The target was the signal recognition particle 9 kDa protein.

Target sequence: MVNIVSWDEFSKQAEELYLSDPSKARFTMKFREADAAVVLKMTDDAKCLKYLGTTSRDVKRAEKFCSLIMKHMAS

Starting antibody Fv, with VH and VL each numbered sequentially: VH: QVQLVQSGAEVKKPGASVKVSCKASGYNLGFSPINWVRQAPGQGLEWMGWIAADVEFTDYAQKVQGRVTMTADTSTSTAYMDLRSLRSDDTAVYYCARGRFALKGGIRDVWGQGTTVTVSS VL: DIVMTQTPLSLSVTPGQPASISCKSSQSDDDDDDYLQLYWYLQKPGQPPQLLIYEASNRASGVPDRFSGSGSGTDFTLKISRVEAEDVGIYYCMQHEDVRLTFGQGTKVEIK

Co-folded model of the target and the binder:
Amino acid sequence: MVNIVSWDEFSKQAEELYLSDPSKARFTMKFREADAAVVLKMTDDAKCLKYLGTTSRDVKRAEKFCSLIMKHMAS
Amino acid sequence: QVQLVQSGAEVKKPGASVKVSCKASGYNLGFSPINWVRQAPGQGLEWMGWIAADVEFTDYAQKVQGRVTMTADTSTSTAYMDLRSLRSDDTAVYYCARGRFALKGGIRDVWGQGTTVTVSS
Amino acid sequence: DIVMTQTPLSLSVTPGQPASISCKSSQSDDDDDDYLQLYWYLQKPGQPPQLLIYEASNRASGVPDRFSGSGSGTDFTLKISRVEAEDVGIYYCMQHEDVRLTFGQGTKVEIK
């Protein structure tokens, strides 16, 4: 499991992990209002990438990233 | 009501270690980070690092990298900052502060009361 | 690492007069100006810091409307339209880049 502090690094590596084998990749987004944070995770059962978002910017970034992944799933 | 309550003042000699506790009440520690910030006498605020307990995530400021360990015990809702190999310039007030999130309007920013650590021979 | 430079480092203000504090960042906030990661804090004597302004221009809950923040890119300003005795303390700007926090050196505000 790799905890990534930089959004640019997370988004790049997570997209690469998804594209390397979409059939094994799983993306999750967990929001907990009590913790005022969002956690993004991309895994293929061998690698696990995590990002912790704590700001409104991070939520916007997460929304855009979710849209990117959903485009890949539809193609 | 969310509060962060820190352990009491400490007096240490150079070369010793100090472990400051920060107990959260009104919520359990989760993946919202706890930041540690210190302030030497007459000086400004200096960020030391942060921990997010549920996601096992830590990051430290370069200035204290290698001397600091931040941990958390989710069963007691308590975060810890352990600073080793103390020097006289580590004399400061040490604060813990909860991370911020503004999804529903109004920002919620919570700071502990501070813990004075004095390092003197 | 980001360096935050505040000017002035000290202000002495007659009660009821305005005050203005500048904060300059060595690194522009990223491509998204909608959510600027620039914050202002007040530390009153003997107290922990308290948040005044988040995301450059938004007042935190309970902060009087005489406080206002503005700016973008690398240049940010905190204004107090009419300084009161309770506004005495040290003001810090802070930039939030991902998880790391960088504080300015502080501006001490005193009443004449």
């Amino acid at each position: 499991m790799v905890n990534i502090v930089s959004w640019d690094e997370f988004s790049k590596q997570a997209e690469e992990l998804y594209l390397s084998d979409p059939s094994k990749a799983r993306f999750t987004m967990k929001f907990r209002e009590a913790d005022a944070a969002v956690v993004l995770k991309m895994t293929d059962d061998a690698k696990c990438l995590k990002y912790l978002g704590t700001t409104s910017r991070d939520v916007k970034r997460a929304e855009k990233f979710c849209s990117l992944i959903m485009k890949h799933m539809a193609s | 009501q969310v509060q962060l309550v820190q352990s009491g003042a400490e007096v240490k000699k150079p070369g010793a270690s100090v472990k400051v506790s920060c107990k959260a009440s009104g919520y359990n520690l989760g993946f919202s980070p706890i930041n540690w910030v210190r302030q030497a006498p007459g000086q400004g605020l200096e960020w030391m690092g942060w921990i997010a307990a549920d996601v096992e995530f830590t990051d430290y400021a370069q200035k204290v990298q290698g001397r600091v360990t931040m941990t958390a015990d989710t069963s007691t809702s308590t975060a810890y900052m352990d600073l080793r190999s103390l020097r006289s310039d580590d004399t400061a007030v040490y604060y813990c502060a909860r991370g911020r999130f503004a999804l529903k309007g109004g920002i919620r920013d919570v700071w502990g009361q501070g813990t004075t650590v004095t390092v003197s021979s | 690492d980001i360096v935050m430079t505040q000017t002035p480092l000290s202000l002495s203000v007659t009660p009821g007069q305005p005050a203005s504090i500048s904060c300059k960042s060595s690194q522009s906030d990223d491509d998204d100006d909608d959510y600027l990661q620039l914050y202002w804090y007040l530390q009153k004597p003997g107290q922990p810091p308290q948040l005044l302004i988040y995301e450059a221009s938004n007042r935190a809950s309970g902060v009087p409307d005489r406080f206002s923040g503005s700016g973008s890119g690398t240049d940010f300003t905190l204004k107090i339209s009419r300084v009161e005795a309770e506004d005495v303390g040290i003001y810090y700007c802070m930039q939030h880049e991902d998880v790391r926090l960088t504080f300015g050196q502080g501006t001490k505000v005193e009443i004449k």

All structures and outcomes described here were predicted by computation, and none was tested experimentally.

In round 1, VH F57V and VL D32N together were predicted to destabilize the complex. VH Phe57, in CDR-H2, had rested against target Asn3, Ile4, Val5 and Leu52, whereas VL Asp32, in CDR-L1, had no consistent partner. Loss of the aromatic ring was therefore the likelier cause, although the substitutions were not separated and the variant could not be placed reliably on the target.

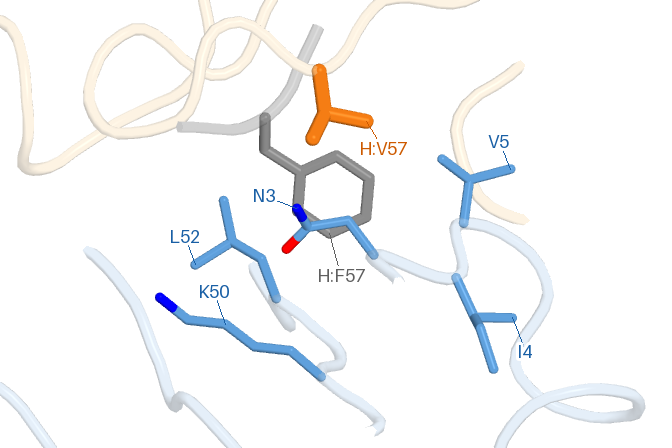
VH F57V, with the old side chain in gray, the new one in orange and target Asn3, Ile4, Val5, Lys50 and Leu52 in blue. Each close-up shows one of several predicted models, with close polar atoms joined by dashes; only those that persist from model to model count as bonds in the text.

Round 2 introduced VH E56H in CDR-H2, and predicted binding was essentially unchanged. Both residues hydrogen-bonded to target Asn3 through their backbone, which probably explained why the negative charge could be spared.

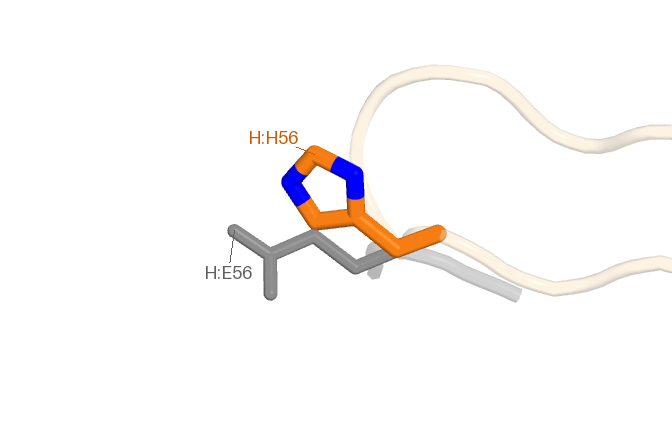
VH E56H, with no target residue near enough to be shown.

VH K104N, in round 3, made no appreciable difference to predicted binding. This CDR-H3 lysine had only grazed target Glu33, and asparagine found no lasting contact, so there was apparently little to lose. The starting design remained the best design so far.

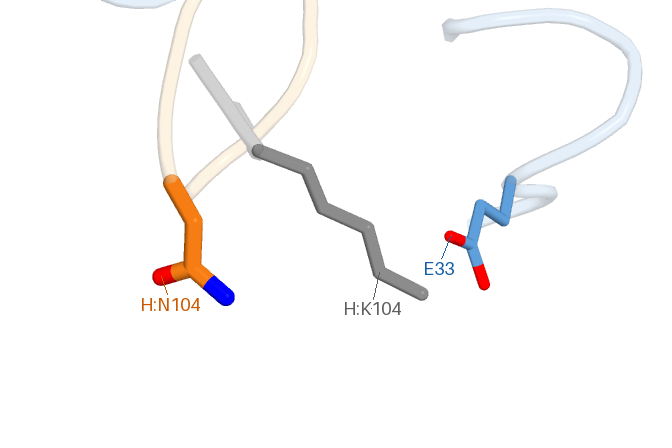
VH K104N beside target Glu33.

In round 4, VL V99S was predicted to stabilize the complex and was carried forward. The CDR-L3 valine had leaned on target Val5, while serine only skimmed target Leu52 and Thr54. Elsewhere, the VH Val55 backbone gained a hydrogen bond to target Lys50, VH Phe57 reached target Tyr51, and VL Asp98 bonded to the target Trp7 backbone, although VH Ser32 lost its bond to the target Asp35 backbone. The smaller side chain may have let the surrounding loops settle more favorably.

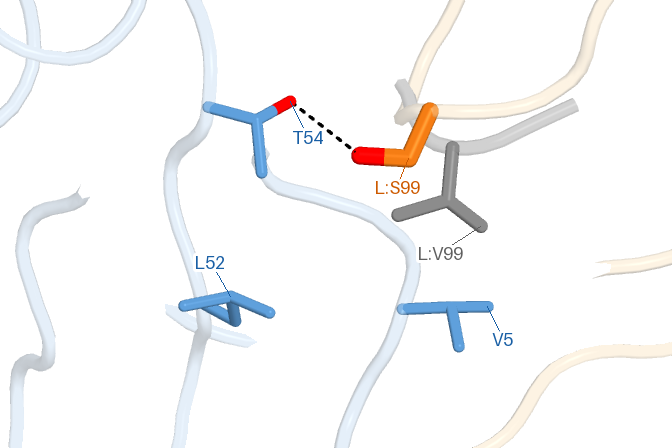
VL V99S with target Val5, Leu52 and Thr54.

Round 5 tested VH F57Y/A102S, for which predicted binding was weaker. VH Phe57 had bridged the target's N-terminal segment and the strand bearing Tyr51 and Leu52, and the backbone of VH Ala102, in CDR-H3, had bonded to target Ser56. Each substitution added a hydroxyl, but no dependable model of the complex showed their effects.

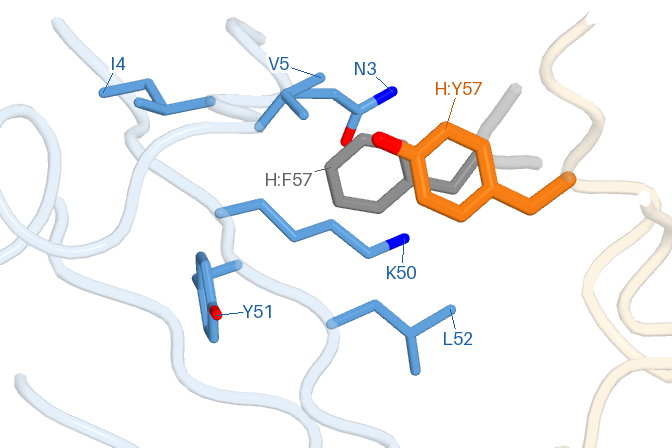
VH F57Y among target Asn3, Ile4, Val5, Lys50, Tyr51 and Leu52.

With VL L36Y in round 6, the predicted stability of the complex stayed about level. Leucine and tyrosine alike made only glancing contact with target Arg57, suggesting that extra bulk at this CDR-L1 position had little to engage. Leucine was kept.

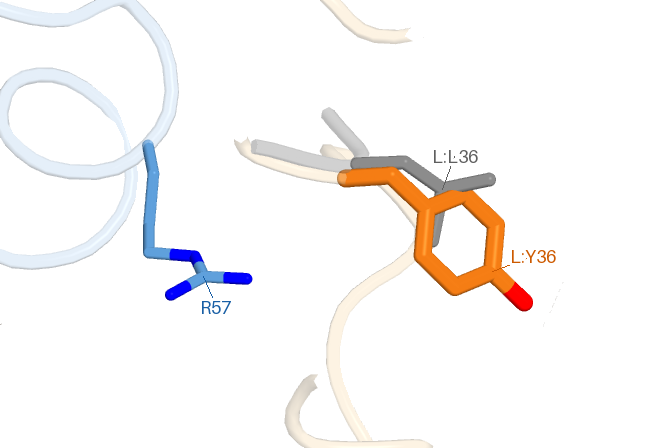
VL L36Y near target Arg57.

Round 7 examined VH F57Y alone, which was predicted to destabilize the complex. Tyrosine was thus unfavorable even without VH A102S. The bound arrangement was uncertain, but the patch around target Ile4, Val5 and Leu52 that held phenylalanine may have lacked room or a polar partner for the hydroxyl.

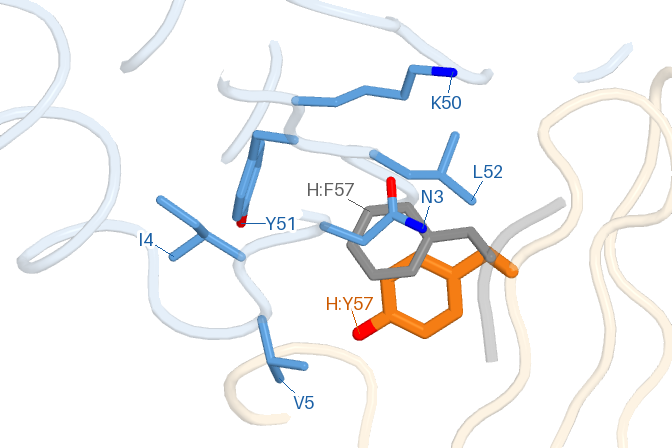
VH F57Y shown with target Asn3 to Val5 and Lys50 to Leu52.

VL D98M, in round 8, gave weaker predicted binding. The CDR-L3 aspartate had touched target Ser6, hydrogen-bonded to the target Trp7 backbone and formed a salt bridge with target Arg61. Methionine kept only the Ser6 contact, and VH Asp59 parted from target Val5. The cost most likely came from removing a carboxylate suited to both a backbone amide and a positive charge.

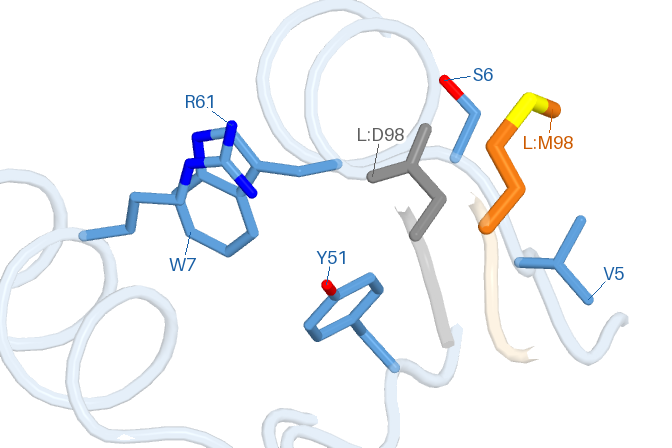
VL D98M with target Val5, Ser6, Trp7, Tyr51 and Arg61.

In round 9, VH F57N was predicted to destabilize the complex severely. No trustworthy placement was obtained, but a small polar amide would be a poor replacement for the ring that had spanned target Asn3, Ile4, Val5, Tyr51 and Leu52.

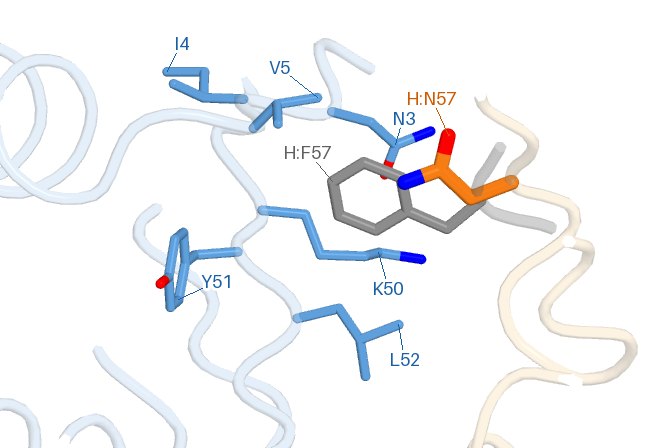
VH F57N alongside target Asn3 to Val5 and Lys50 to Leu52.

Round 10 placed VH P33D in CDR-H1, and predicted binding weakened. Proline had sat against target Thr54, whereas aspartate brought a negative charge close to target Asp35. Nearby, VH Phe31 lost its contacts with target Asp35 and Val39, consistent with repulsion disturbing the loop.

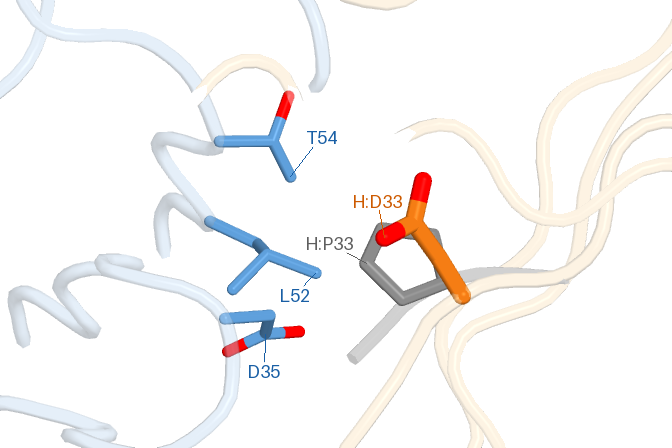
VH P33D with target Asp35, Leu52 and Thr54.

VH R98V, in round 11, was neutral for predicted binding and was not retained. Valine gave up the hydrogen bond from this CDR-H3 arginine to the target Ala34 backbone. VH Ser32 regained its bond to the neighboring target Asp35 backbone, which may have compensated.

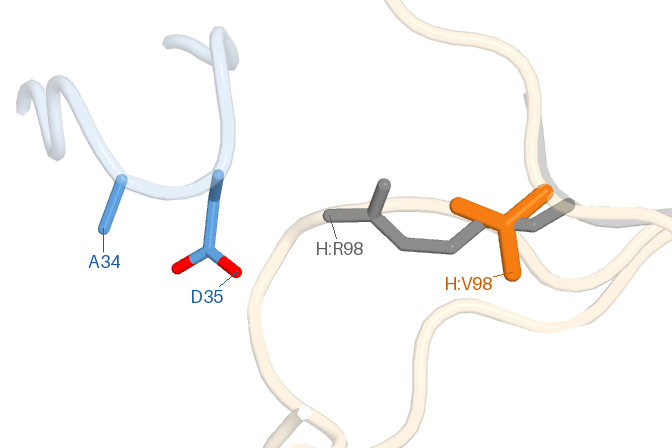
VH R98V near target Ala34 and Asp35.

The round 12 pair, VH F57V/F101Q, was predicted to destabilize the complex. VH Val57 reached only target Asn3, and the VH Glu56 backbone lost its bond to that residue. In CDR-H3, VH Phe101 had nestled among target Phe31, Ala36, Thr54, Thr55 and Val59, but glutamine held no persistent contact. The loss of either ring's nonpolar surface could have contributed.

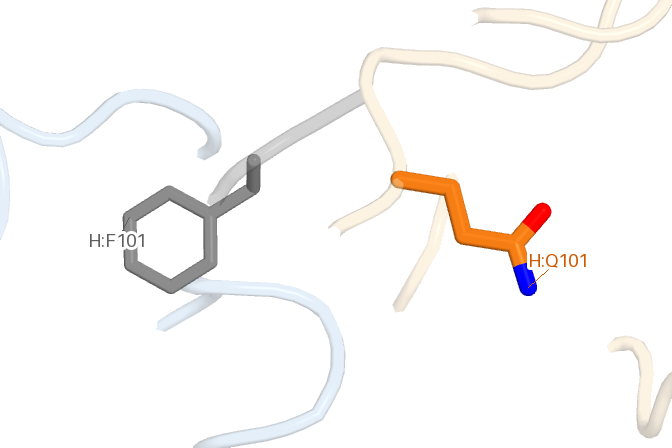
VH F101Q, with the earlier binder superimposed on the new pose and no target residue close enough to be shown.

Round 13 introduced VH V55Y, and predicted binding was stronger. This CDR-H2 tyrosine preserved valine's contact with target Val39 and its backbone hydrogen bond to target Lys50, while also reaching target Leu52 and hydrogen-bonding to target Asp35. A ring tipped with a hydroxyl appeared to suit a nonpolar strand surface bordered by an acid. VH Phe31 and Ser32 gave up some contacts in the same area, but the variant became the best design so far.

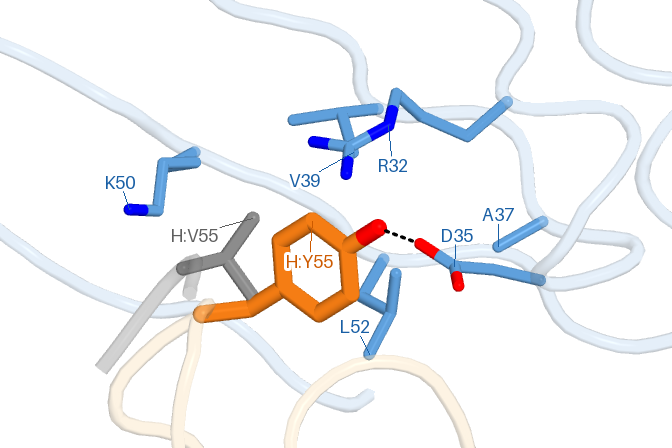
VH V55Y with target Arg32, Asp35, Ala37, Val39, Lys50 and Leu52.

In round 14, VH Y55P weakened predicted binding. Proline merely brushed target Lys50, having neither the reach of tyrosine nor a backbone amide hydrogen to donate. VH Phe57 also left target Val5, and the renewed contacts of VH Phe31 with target Lys30, Asp35 and Val39 apparently did not offset these losses.

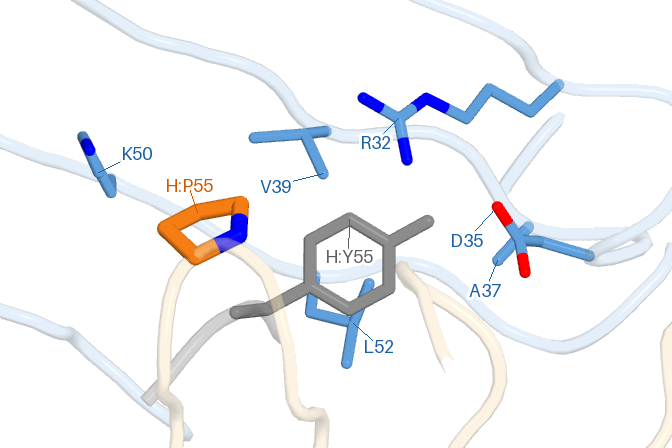
VH Y55P among target Arg32, Asp35, Ala37, Val39, Lys50 and Leu52.

VH E56D/L103W, in round 15, left predicted binding much as it was and was not adopted. VH Asp56 maintained the backbone bond to target Asn3. In CDR-H3, VH Trp103 covered target Phe31, Ala36, Ala37 and Val59, where leucine had met only Ala36, while VL Glu97 lost a salt bridge with target Arg57. Broader packing brought no net benefit in this combination.

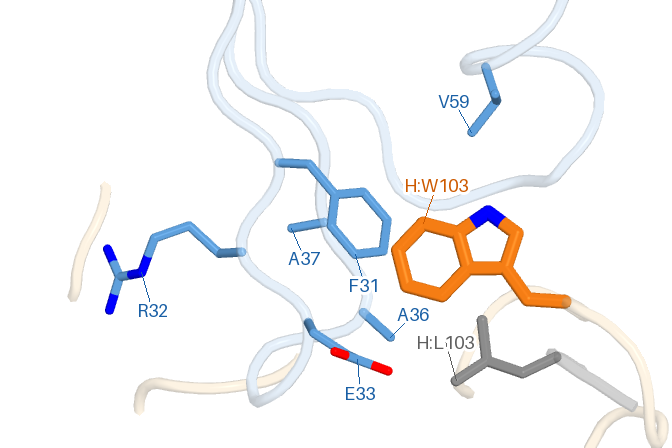
VH L103W with target Phe31, Arg32, Glu33, Ala36, Ala37 and Val59.

In round 16, VH E56D/G99R was predicted to stabilize the complex greatly, and both substitutions were carried forward. Their own contacts did not explain this: VH Asp56 kept the same backbone bond to target Asn3, and VH Arg99, like the glycine before it, had no regular target partner. However, VH Arg100 gained a hydrogen bond to the target Ala34 backbone, and VH Tyr55 settled against target Asp35. Replacing a flexible glycine may have steadied CDR-H3, particularly as the previous pair containing VH E56D had been neutral, but VH G99R was not tested alone.

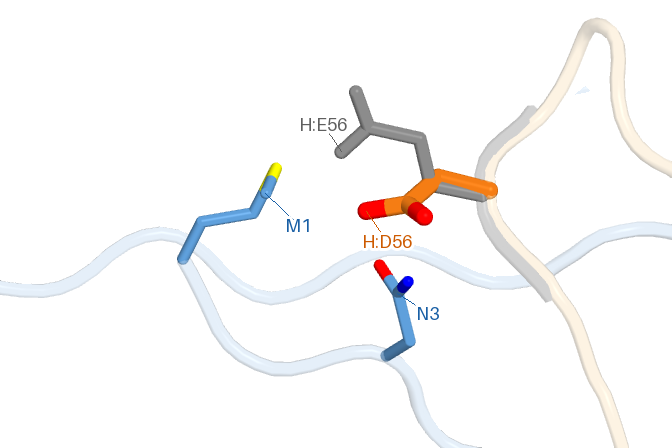
VH E56D near target Met1 and Asn3.

Round 17 tested VH S32K/F101L, and predicted binding was far weaker. In CDR-H1, lysine lay against target Asp35, which serine had scarcely reached, and bonded to the backbone of target Ala34 and Asp35. VH Leu101 retained target Ala36 but lost Thr54, Thr55, Ser56 and Val59. VH Tyr55 also lost target Arg32, and VH Arg100 lost target Glu33 and Ala36. Reduced aromatic packing was a plausible cause, although disruption by the long lysine could not be excluded.

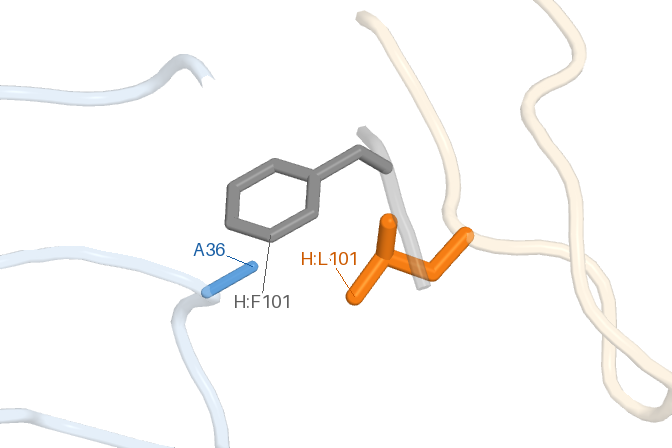
VH F101L beside target Ala36, with the earlier binder superimposed on the new pose.

VH D56I, in round 18, was predicted to destabilize the complex. The backbone bond to target Asn3 survived, but the adjacent VH Tyr55 lost its backbone bond to target Lys50. Since glutamate, histidine and aspartate had all been accommodated here, the nonpolar, beta-branched isoleucine may have shifted the loop.

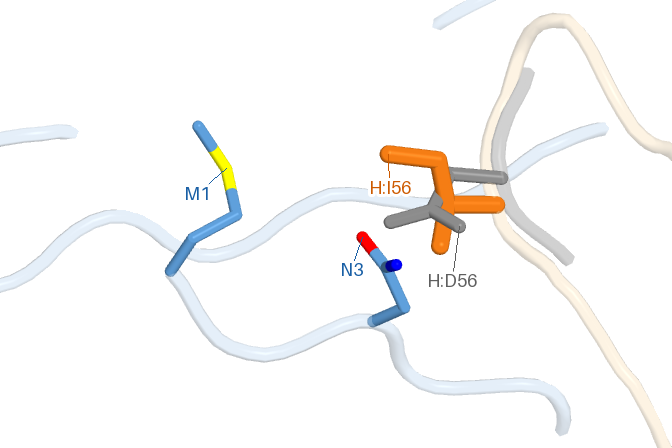
VH D56I near target Met1 and Asn3.

The best design overall was that of round 16, carrying VH V55Y/E56D/G99R and VL V99S. Its interface was modelled with confidence, and its predicted binding was far stronger than that of the starting design.

Final sequence: VH: QVQLVQSGAEVKKPGASVKVSCKASGYNLGFSPINWVRQAPGQGLEWMGWIAADYDFTDYAQKVQGRVTMTADTSTSTAYMDLRSLRSDDTAVYYCARRRFALKGGIRDVWGQGTTVTVSS VL: DIVMTQTPLSLSVTPGQPASISCKSSQSDDDDDDYLQLYWYLQKPGQPPQLLIYEASNRASGVPDRFSGSGSGTDFTLKISRVEAEDVGIYYCMQHEDSRLTFGQGTKVEIK

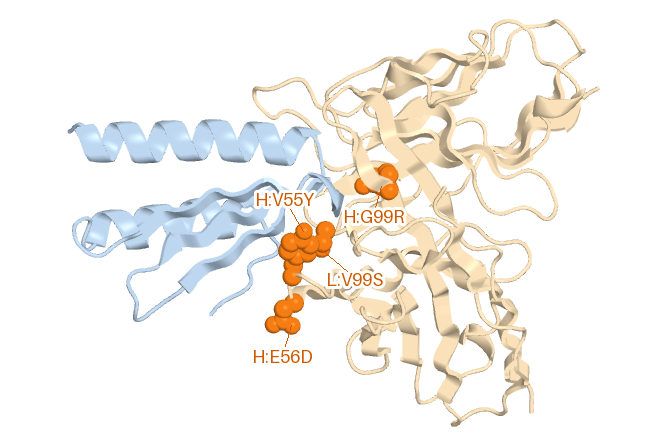
The whole final complex, with the target in pale blue, the binder in pale orange and side chains that differ from the start as orange spheres.

Against this target, the predictions favored an aromatic VH surface flanked by acidic VL loops. VH position 57 preferred phenylalanine to tyrosine or asparagine for bridging the target's N-terminal segment and Leu52 strand. VH position 55 did best with tyrosine, which covered target Val39 and Leu52 while bonding to Asp35. VH Phe101 lay against target Ala36, Thr54 to Ser56 and Val59 and appeared worth keeping, although it was replaced only in paired substitutions. VL position 98 favored aspartate for target Arg61 and the Trp7 backbone, and in the final model VL Asp29, Asp31, Asp32 and Asp33 formed salt bridges along the target helix bearing Arg57, Arg61 and Lys64.

Around these contacts, the predictions favored a small serine at VL position 99 and the combination of VH Asp56 and Arg99, which seemed to act through their neighbors. They disfavored an acid at VH position 33 near target Asp35, proline at VH position 55 and isoleucine at VH position 56. Variants with added bulk at VL position 36 or VH position 103 showed no predicted advantage.